# Varying a minibinder against a putative restriction endonuclease

The surface covered by the binder lay across several strands and loops of a putative restriction endonuclease from Bacteroidota, and reached the edge of a helix. It combined hydrophobic side chains with polar groups and acidic residues. The target sequence may represent just one domain of the protein.

Target sequence: MAIQAIEITEIETPLEEAMSLNHSRLIYRLSILLSQYDERFDIMPELELELRAGRSKPDLSIFQNLSFNWKEDIIRYTEPPITAIEILSPTQAYDALTGKIWKIYFPSNVHSAWIVMPSIQTIQLFLPNQPVQNFTECVFIDPITDITIDLRALFK

Starting binder, a 64-residue minibinder: NPPPRTPRERRQARFLRAMAEGSTEQARVFLNIFQDSFGVVDLEDMRAEFGDNEDFQEVYRKLQ

Co-folded model of the target and the binder:
Amino acid sequence: MAIQAIEITEIETPLEEAMSLNHSRLIYRLSILLSQYDERFDIMPELELELRAGRSKPDLSIFQNLSFNWKEDIIRYTEPPITAIEILSPTQAYDALTGKIWKIYFPSNVHSAWIVMPSIQTIQLFLPNQPVQNFTECVFIDPITDITIDLRALFK
Amino acid sequence: NPPPRTPRERRQARFLRAMAEGSTEQARVFLNIFQDSFGVVDLEDMRAEFGDNEDFQEVYRKLQ
Repeated sequence: MAIQAIEITEIETPLEEAMSLNHSRLIYRLSILLSQYDERFDIMPELELELRAGRSKPDLSIFQNLSFNWKEDIIRYTEPPITAIEILSPTQAYDALTGKIWKIYFPSNVHSAWIVMPSIQTIQLFLPNQPVQNFTECVFIDPITDITIDLRALFK
Repeated sequence: NPPPRTPRERRQARFLRAMAEGSTEQARVFLNIFQDSFGVVDLEDMRAEFGDNEDFQEVYRKLQ
């Protein structure tokens, strides 16, 4: 029944939102670096969400204690992640990504959000009621999870 | 032969290129990060160091 997965994609994803080379690469690189945390967290690329404040699809999201039933799938997960991760691609406005964070993720009890900016090799960390923190060519840390990423290893 | 660049100069060039190529909104965001990362106050302070850089010239024009 591969047709059903294709039909869902065709309904929900406009062609102008196609994933770029660098965007696709970074989903892979982040997944590899985050995999060291698999015993504590569930790392979820491209999961469609239906949260209290709206629908969204983070490029990656970080959960804890997910359960997977391989016989019964879930379309649009309804629990908020701990962390939502967005990658700024050439076709997206920065305000569109910050809008997701301030209008959907934080009102829905997501605890932290990242904007990855490939062109300047930087991650911005967003926490509720705090100034944005910028990490460039250093070790990134999210204090909500204690996850660290060496940014020099990420952009490869 | 290519001209030598230090790691710091390469990072600065990366930012300037990204600002020049991006939207005005993105350029403003990237400029704020640049100023914090490299310890500069504003575009006028940057002109002393980067005034001959073509990407900086575009950023300066864009953000007027």

None of these binders was made or tested, so all structures and binding effects are computed predictions.

The binder's first helix faced the target's S119, I120, Q121 and E137, while its second lay against L88, Y94, D95, M117, I120 and N134. Each variant was built on the working design, meaning the best one up to that point, and compared with it.

## 1. R14→P and Q26→L

Owing to R14→P and Q26→L, the complex was predicted to weaken. Binder R14, in the first helix, had rested against the target's S119, I120 and Q121, while Q26, in the second, only grazed L88 and Q92. The variant could not be placed reliably on the target, so its contacts were unknown. Proline lacks a backbone NH and tends to disrupt a helix, which made it a plausible cause, although the leucine may have contributed. The starting binder remained the working design.

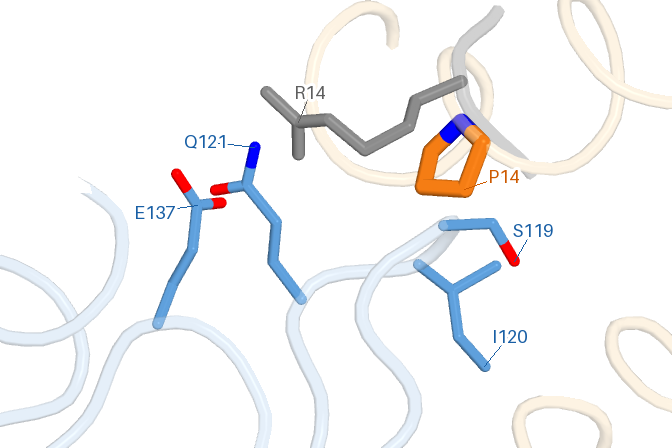
R14→P beside target S119, I120, Q121 and E137, with the old side chain in gray, the new one in orange and target residues in blue. Here and below, any dashes link polar atoms that lie close in one sampled model; a bond that most other predictions lack is treated as absent in the text.

## 2. R14→N and E25→Q

With R14→N and E25→Q, predicted binding came out weaker than for the working design. Binder E25, in the second helix, had leaned on the target's Y94 and hydrogen-bonded to the backbone of D95, despite their like charges. Glutamine would remove that repulsion, but it accepts hydrogen bonds less strongly. Asparagine at 14 would lack arginine's reach and charge. No dependable binding position emerged, and both changes were dropped.

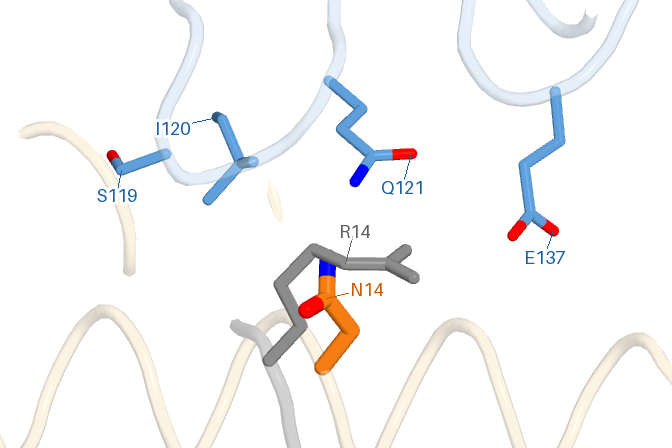
R14→N with target S119, I120, Q121 and E137.

## 3. R11→K and R14→Y

What R11→K and R14→Y did to predicted binding was reduce it. Binder R11, in the first helix, had formed a salt bridge with the target's E137. Lysine keeps the charge but lacks arginine's flat, branched tip, and tyrosine at 14 replaces a flexible cation with a rigid ring. Either might have fitted poorly, but the variant's placement was too uncertain to tell. Both arginines stayed.

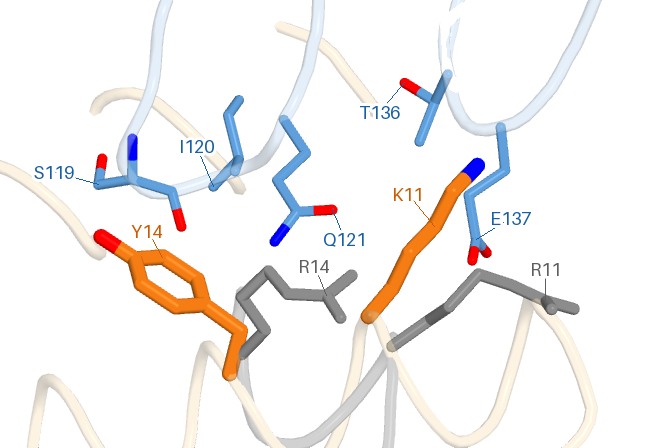
R11→K and R14→Y near target S119, I120, Q121, T136 and E137.

## 4. E25→F and V29→M

Computed for E25→F and V29→M: weaker binding to the target. Binder E25 and V29, a helical turn apart, had both touched the target's Y94. Larger hydrophobic side chains might seem suited to that ring, but phenylalanine cannot replace glutamate's hydrogen bond to the D95 backbone, and the pair may have crowded the site. The modelled complex was unreliable, and neither change was kept.

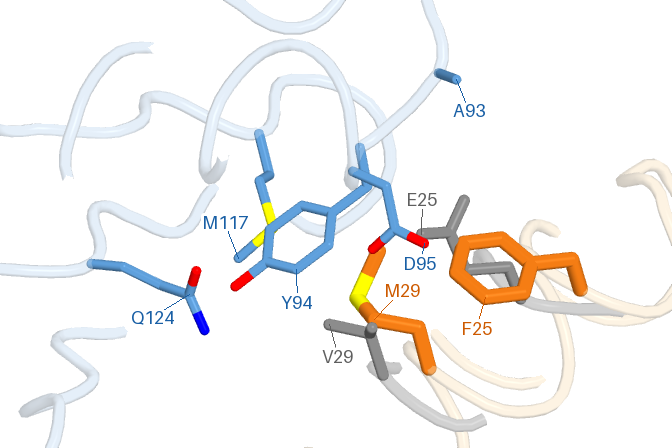
E25→F and V29→M with target A93, Y94, D95, M117 and Q124.

## 5. Q26→L and I33→L

The pairing of Q26→L and I33→L was likely a setback. Binder I33, in the second helix, had sat against the target's M117 and N134. Leucine is the same size but branches farther from the backbone, which could spoil a close fit. However, Q26→L also removed a polar group near target Q92, and no trustworthy arrangement was found that could distinguish these explanations. The working design stood.

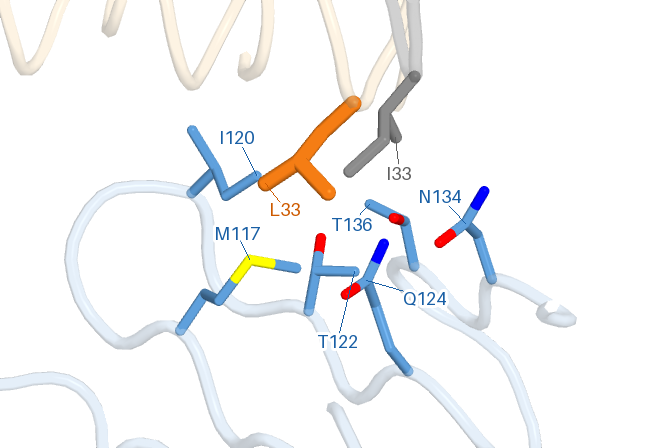
I33→L among target M117, I120, T122, Q124, N134 and T136.

## 6. S37→Q and E54→A

In the variant with S37→Q and E54→A, predicted recognition of the target was better. Binder S37, in the second helix, had only brushed the target's T136, whereas the longer glutamine hydrogen-bonded to it. Binder Q26 also settled against target L88. Position 54, in the fourth helix, made no lasting contact as either residue. The new hydrogen bond offered a reasonable explanation, though the changes were not tried separately. Both entered the working design.

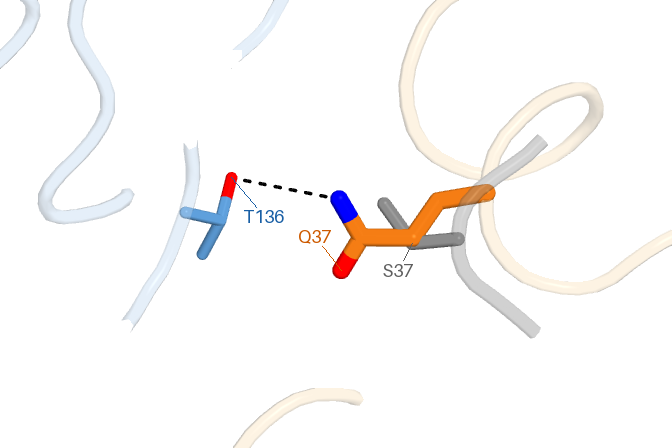
S37→Q beside target T136.

## 7. R14→K and I33→T

Owing to R14→K and I33→T, the complex was predicted to weaken sharply. In the new working design, binder R14 formed a salt bridge with the target's E137 as well as covering S119, I120 and Q121. Lysine might not reproduce that geometry. Threonine at 33 would be smaller and more polar than isoleucine, probably a poor match for target M117. The variant found no convincing position and was set aside.

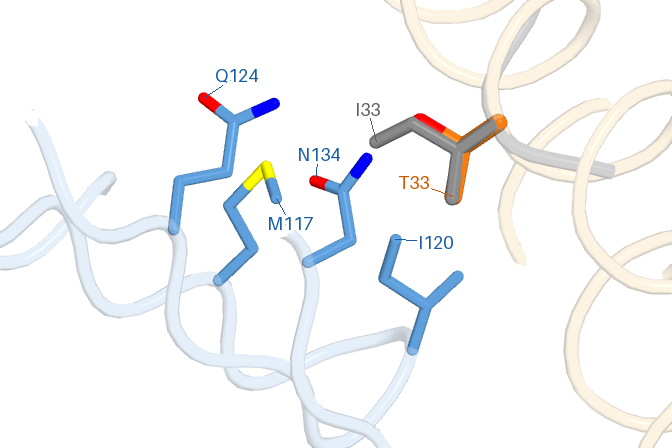
I33→T with target M117, I120, Q124 and N134.

## 8. F15→G and Q37→D

With F15→G and Q37→D, predicted binding came out far weaker than for the working design. Binder F15, in the first helix, had laid its ring against the target's I120. Glycine removes that hydrophobic surface and tends to loosen helices. Aspartate at 37 might be too short to reach target T136 as glutamine had. These remained inferences, since the variant's placement was unresolved, and neither change was retained.

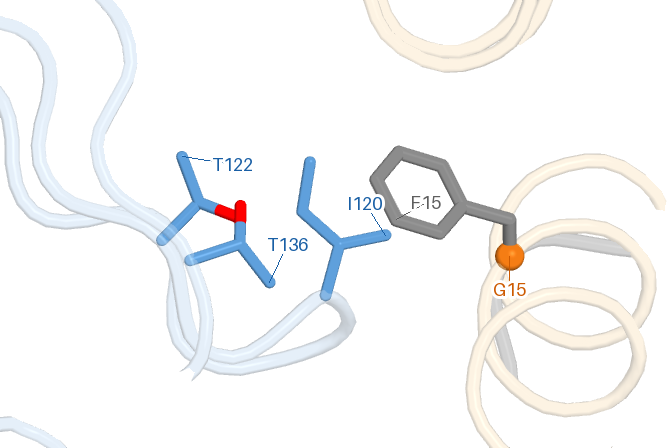
F15→G near target I120, T122 and T136.

## 9. F15→A and E25→L

What F15→A and E25→L did to predicted binding was reduce it greatly. Alanine suits a helix but offers the target's I120 little to pack against. Binder E25 by now touched target A93 and Y94 and hydrogen-bonded to the backbones of Y94 and D95, which a leucine side chain cannot do. No reliable complex was obtained, and the working design kept F15 and E25.

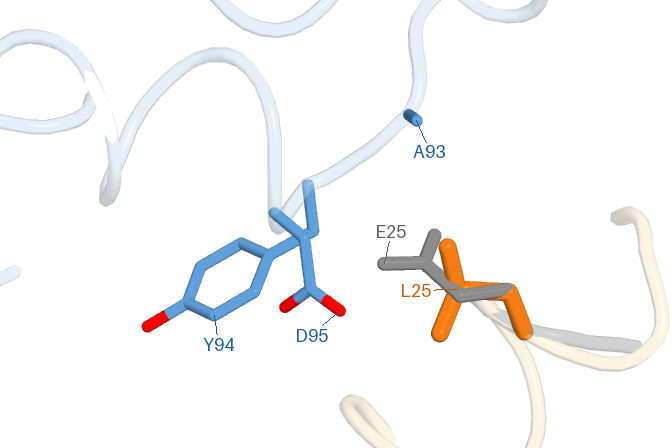
E25→L with target A93, Y94 and D95.

## 10. R11→V

Computed for R11→V: much weaker binding to the target. Binder R11 had both packed against the target's E137 and paired with its charge. Valine is short, uncharged and less comfortable in a helix. Although the variant could not be positioned with confidence, this lone change showed that the predictions depended strongly on position 11, probably through its reach to E137. Arginine was retained.

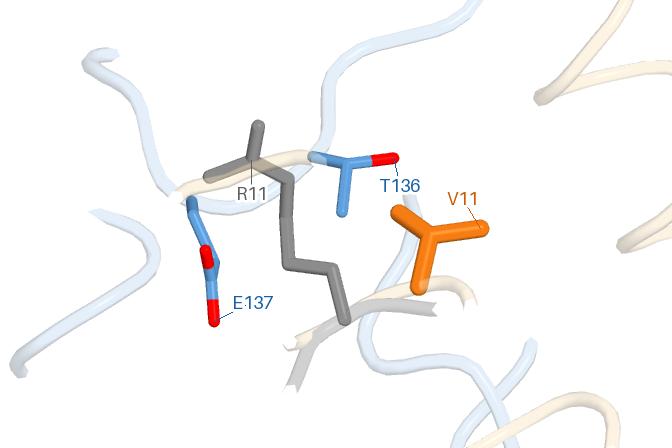
R11→V beside target T136 and E137.

## 11. F15→M and E25→Q

The combination of F15→M and E25→Q was likely a large setback. Both changes looked mild: methionine could still offer hydrophobic surface to the target's I120, and glutamine could still hydrogen-bond near Y94 and D95. Yet no credible binding arrangement appeared. The binder may have needed the ring at 15, the carboxylate at 25, or both. The variant was discarded.

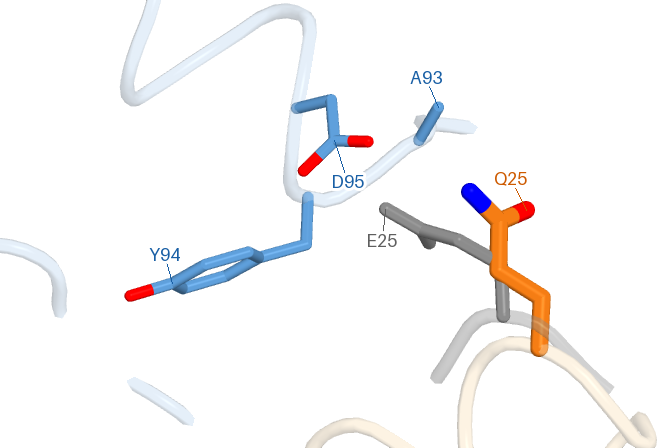
E25→Q with target A93, Y94 and D95.

## 12. V59→A and Q64→R

In the variant with V59→A and Q64→R, predicted recognition of the target was better. Binder position 59 lay in the fourth helix and position 64 at the chain's end, and neither engaged the target consistently before or after. Contacts therefore did not explain the gain. Alanine's preference for helices or the added positive charge might have helped indirectly. Both changes were carried forward.

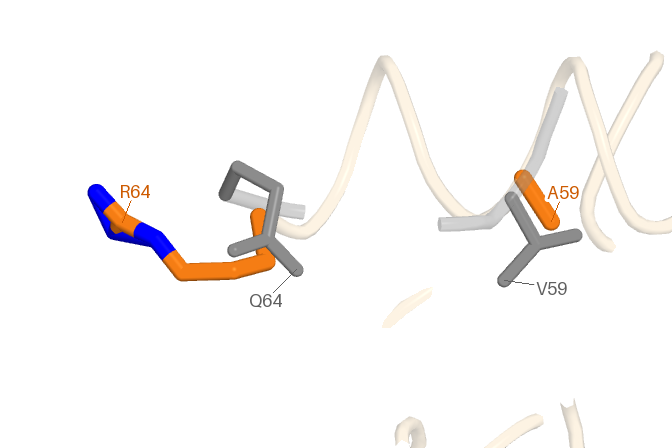
V59→A and Q64→R, with no target residue close enough to be drawn.

## 13. G22→A

Owing to G22→A, the complex was predicted to strengthen. Binder position 22 sat in the loop joining the two contacting helices, and neither residue there held a contact with the target. Alanine allows fewer backbone conformations than glycine, so it may have steadied the helices relative to each other, though the contacts gave no evidence for this. A22 joined the working design.

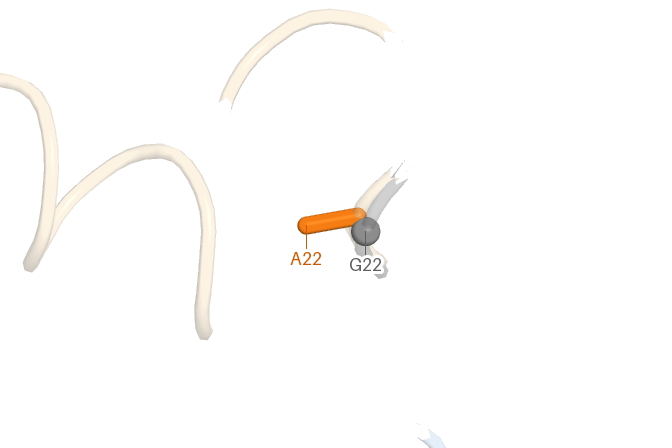
G22→A, with no target residue near enough to be shown.

## 14. E21→F and N32→F

With E21→F and N32→F, predicted binding came out about equal to that of the working design. Binder positions 21 and 32 belonged to the first and second helices, but neither the polar originals nor the new rings made persistent contact with the target. The extra hydrophobic surface apparently had nothing on the target to cover. The changes were not adopted.

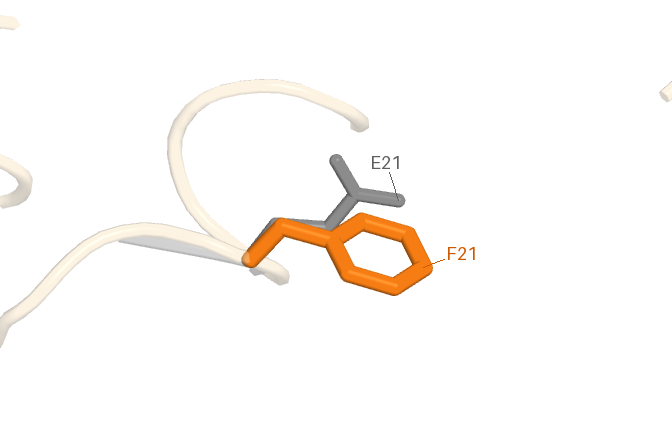
E21→F, with no target residue within drawing range.

## 15. N32→F and E58→R

What N32→F and E58→R did to predicted binding was reduce it. Neither binder position engaged the target before or after, yet the interface shifted. Binder F15 gained contact with target T136, and binder D36 a hydrogen bond to target N134. Meanwhile, binder R11 and Q37 lost their hold on T136, and binder F30 left target M117. Since N32→F had appeared in the preceding neutral variant, the charge reversal at 58, in the fourth helix, was the likelier cause, though it was not isolated. Neither change was kept.

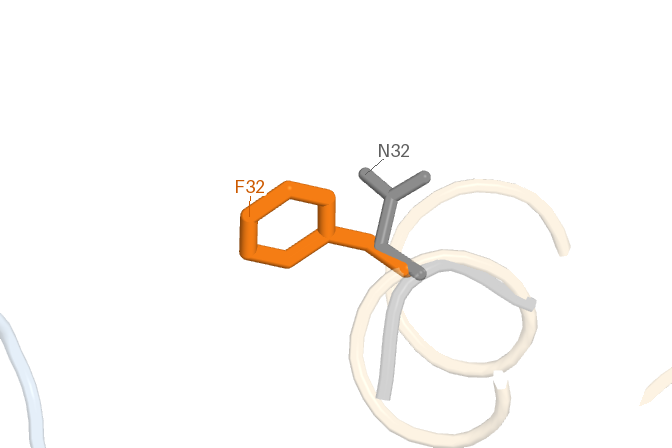
N32→F, with no target residue close enough to appear.

## 16. Q26→R and I33→A

Computed for Q26→R and I33→A: far weaker binding to the target. Binder Q26 now rested on the target's L88 and hydrogen-bonded to the backbones of S89 and Q92. Arginine, longer and charged, might not fit there. Alanine at 33 would give up most of isoleucine's packing against target M117 and N134. The variant had no well-defined position on the target and was dropped.

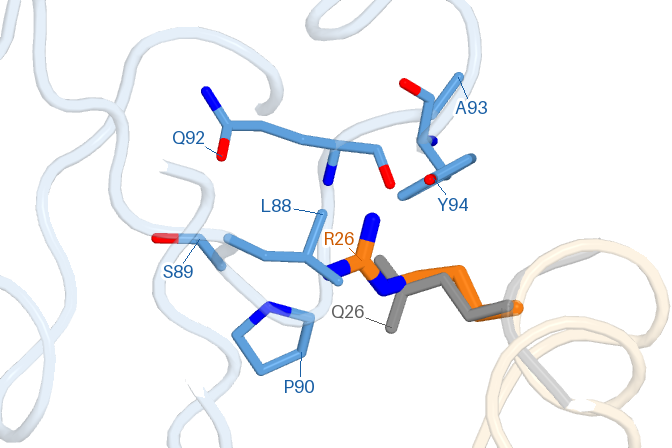
Q26→R among target L88, S89, P90, Q92, A93 and Y94.

## 17. P7→V and Q26→I

Introducing P7→V and Q26→I was likely a setback. Binder I26 packed against the target's L88 and Y94 but lacked glutamine's hydrogen bonds to S89 and Q92. Binder E25 also lost its packing and hydrogen bond with Y94. In the first helix, V7 gave up proline's faint contact with target E137, while binder R10 gained a salt bridge to E137 and R11 a hydrogen bond to its backbone. Binder F15 replaced R11 against target T136. The lost polar contacts may have outweighed these gains, and the working design was unchanged.

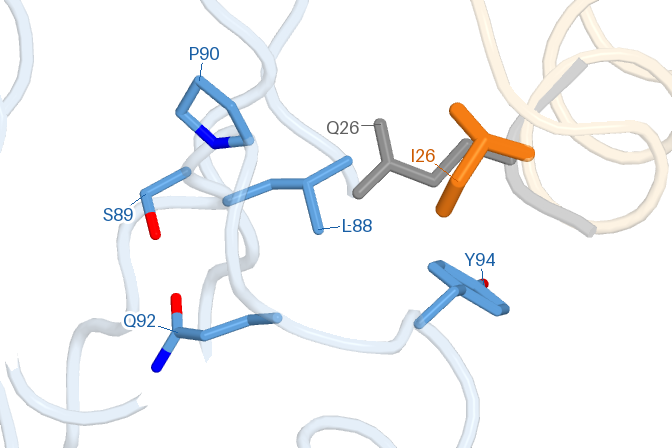
Q26→I with target L88, S89, P90, Q92 and Y94.

## 18. D36→E

In the D36→E variant, predicted recognition of the target was intact, with no clear gain. Binder D36, in the second helix, had made no regular contact, whereas the longer glutamate hydrogen-bonded to the target's N134. Such a bond may only just repay the cost of displacing water and fixing a flexible side chain. D36 was retained.

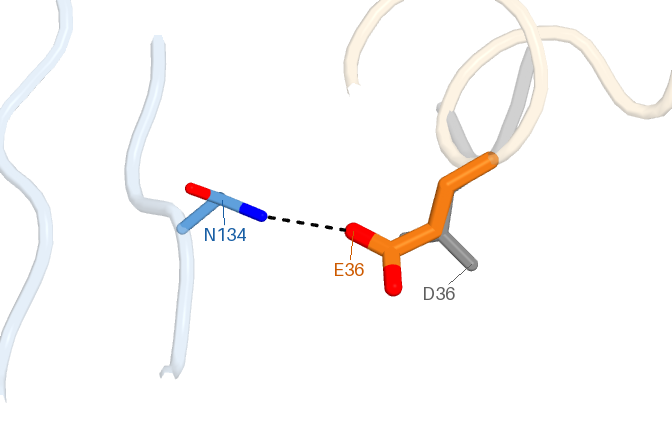
D36→E beside target N134.

## The resulting design

The best design overall came from variant 13 and carried G22→A, S37→Q, E54→A, V59→A and Q64→R. It was predicted to bind far better than the starting binder, with a confidently modelled interface.

Final sequence: NPPPRTPRERRQARFLRAMAEASTEQARVFLNIFQDQFGVVDLEDMRAEFGDNADFQEAYRKLR

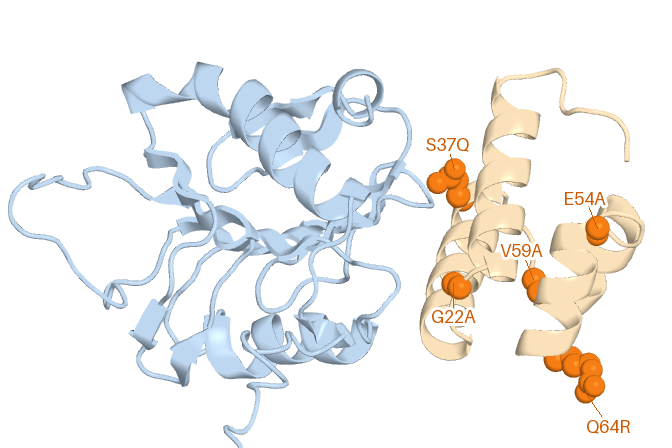
The final complex, with the target in pale blue, the binder in pale orange and side chains that differ from the start as orange spheres.

## What this target wants

The predictions favored a hydrophobic center, with binder F15 on target I120, F30 on L88, M117 and I120, I33 on M117 and N134, and V29 on Y94. Binder A18 added a small contact with target S119, though neither it nor F30 was varied.

Around that center, they favored long polar side chains. Binder R11 and R14 paired with target E137, E25 bonded to the Y94 and D95 backbones despite the nearby like charge, Q26 bonded to the S89 and Q92 backbones, and Q37 reached T136. The evidence was most direct for R11, since the others were changed only in pairs.

The predictions argued against shrinking the hydrophobic center, replacing its polar neighbors with hydrophobic residues, or assuming that similar side chains were interchangeable. An extra hydrogen bond did not guarantee a gain, while changes away from the contact surface could matter in either direction, with alanine at binder position 22 the clearest predicted benefit.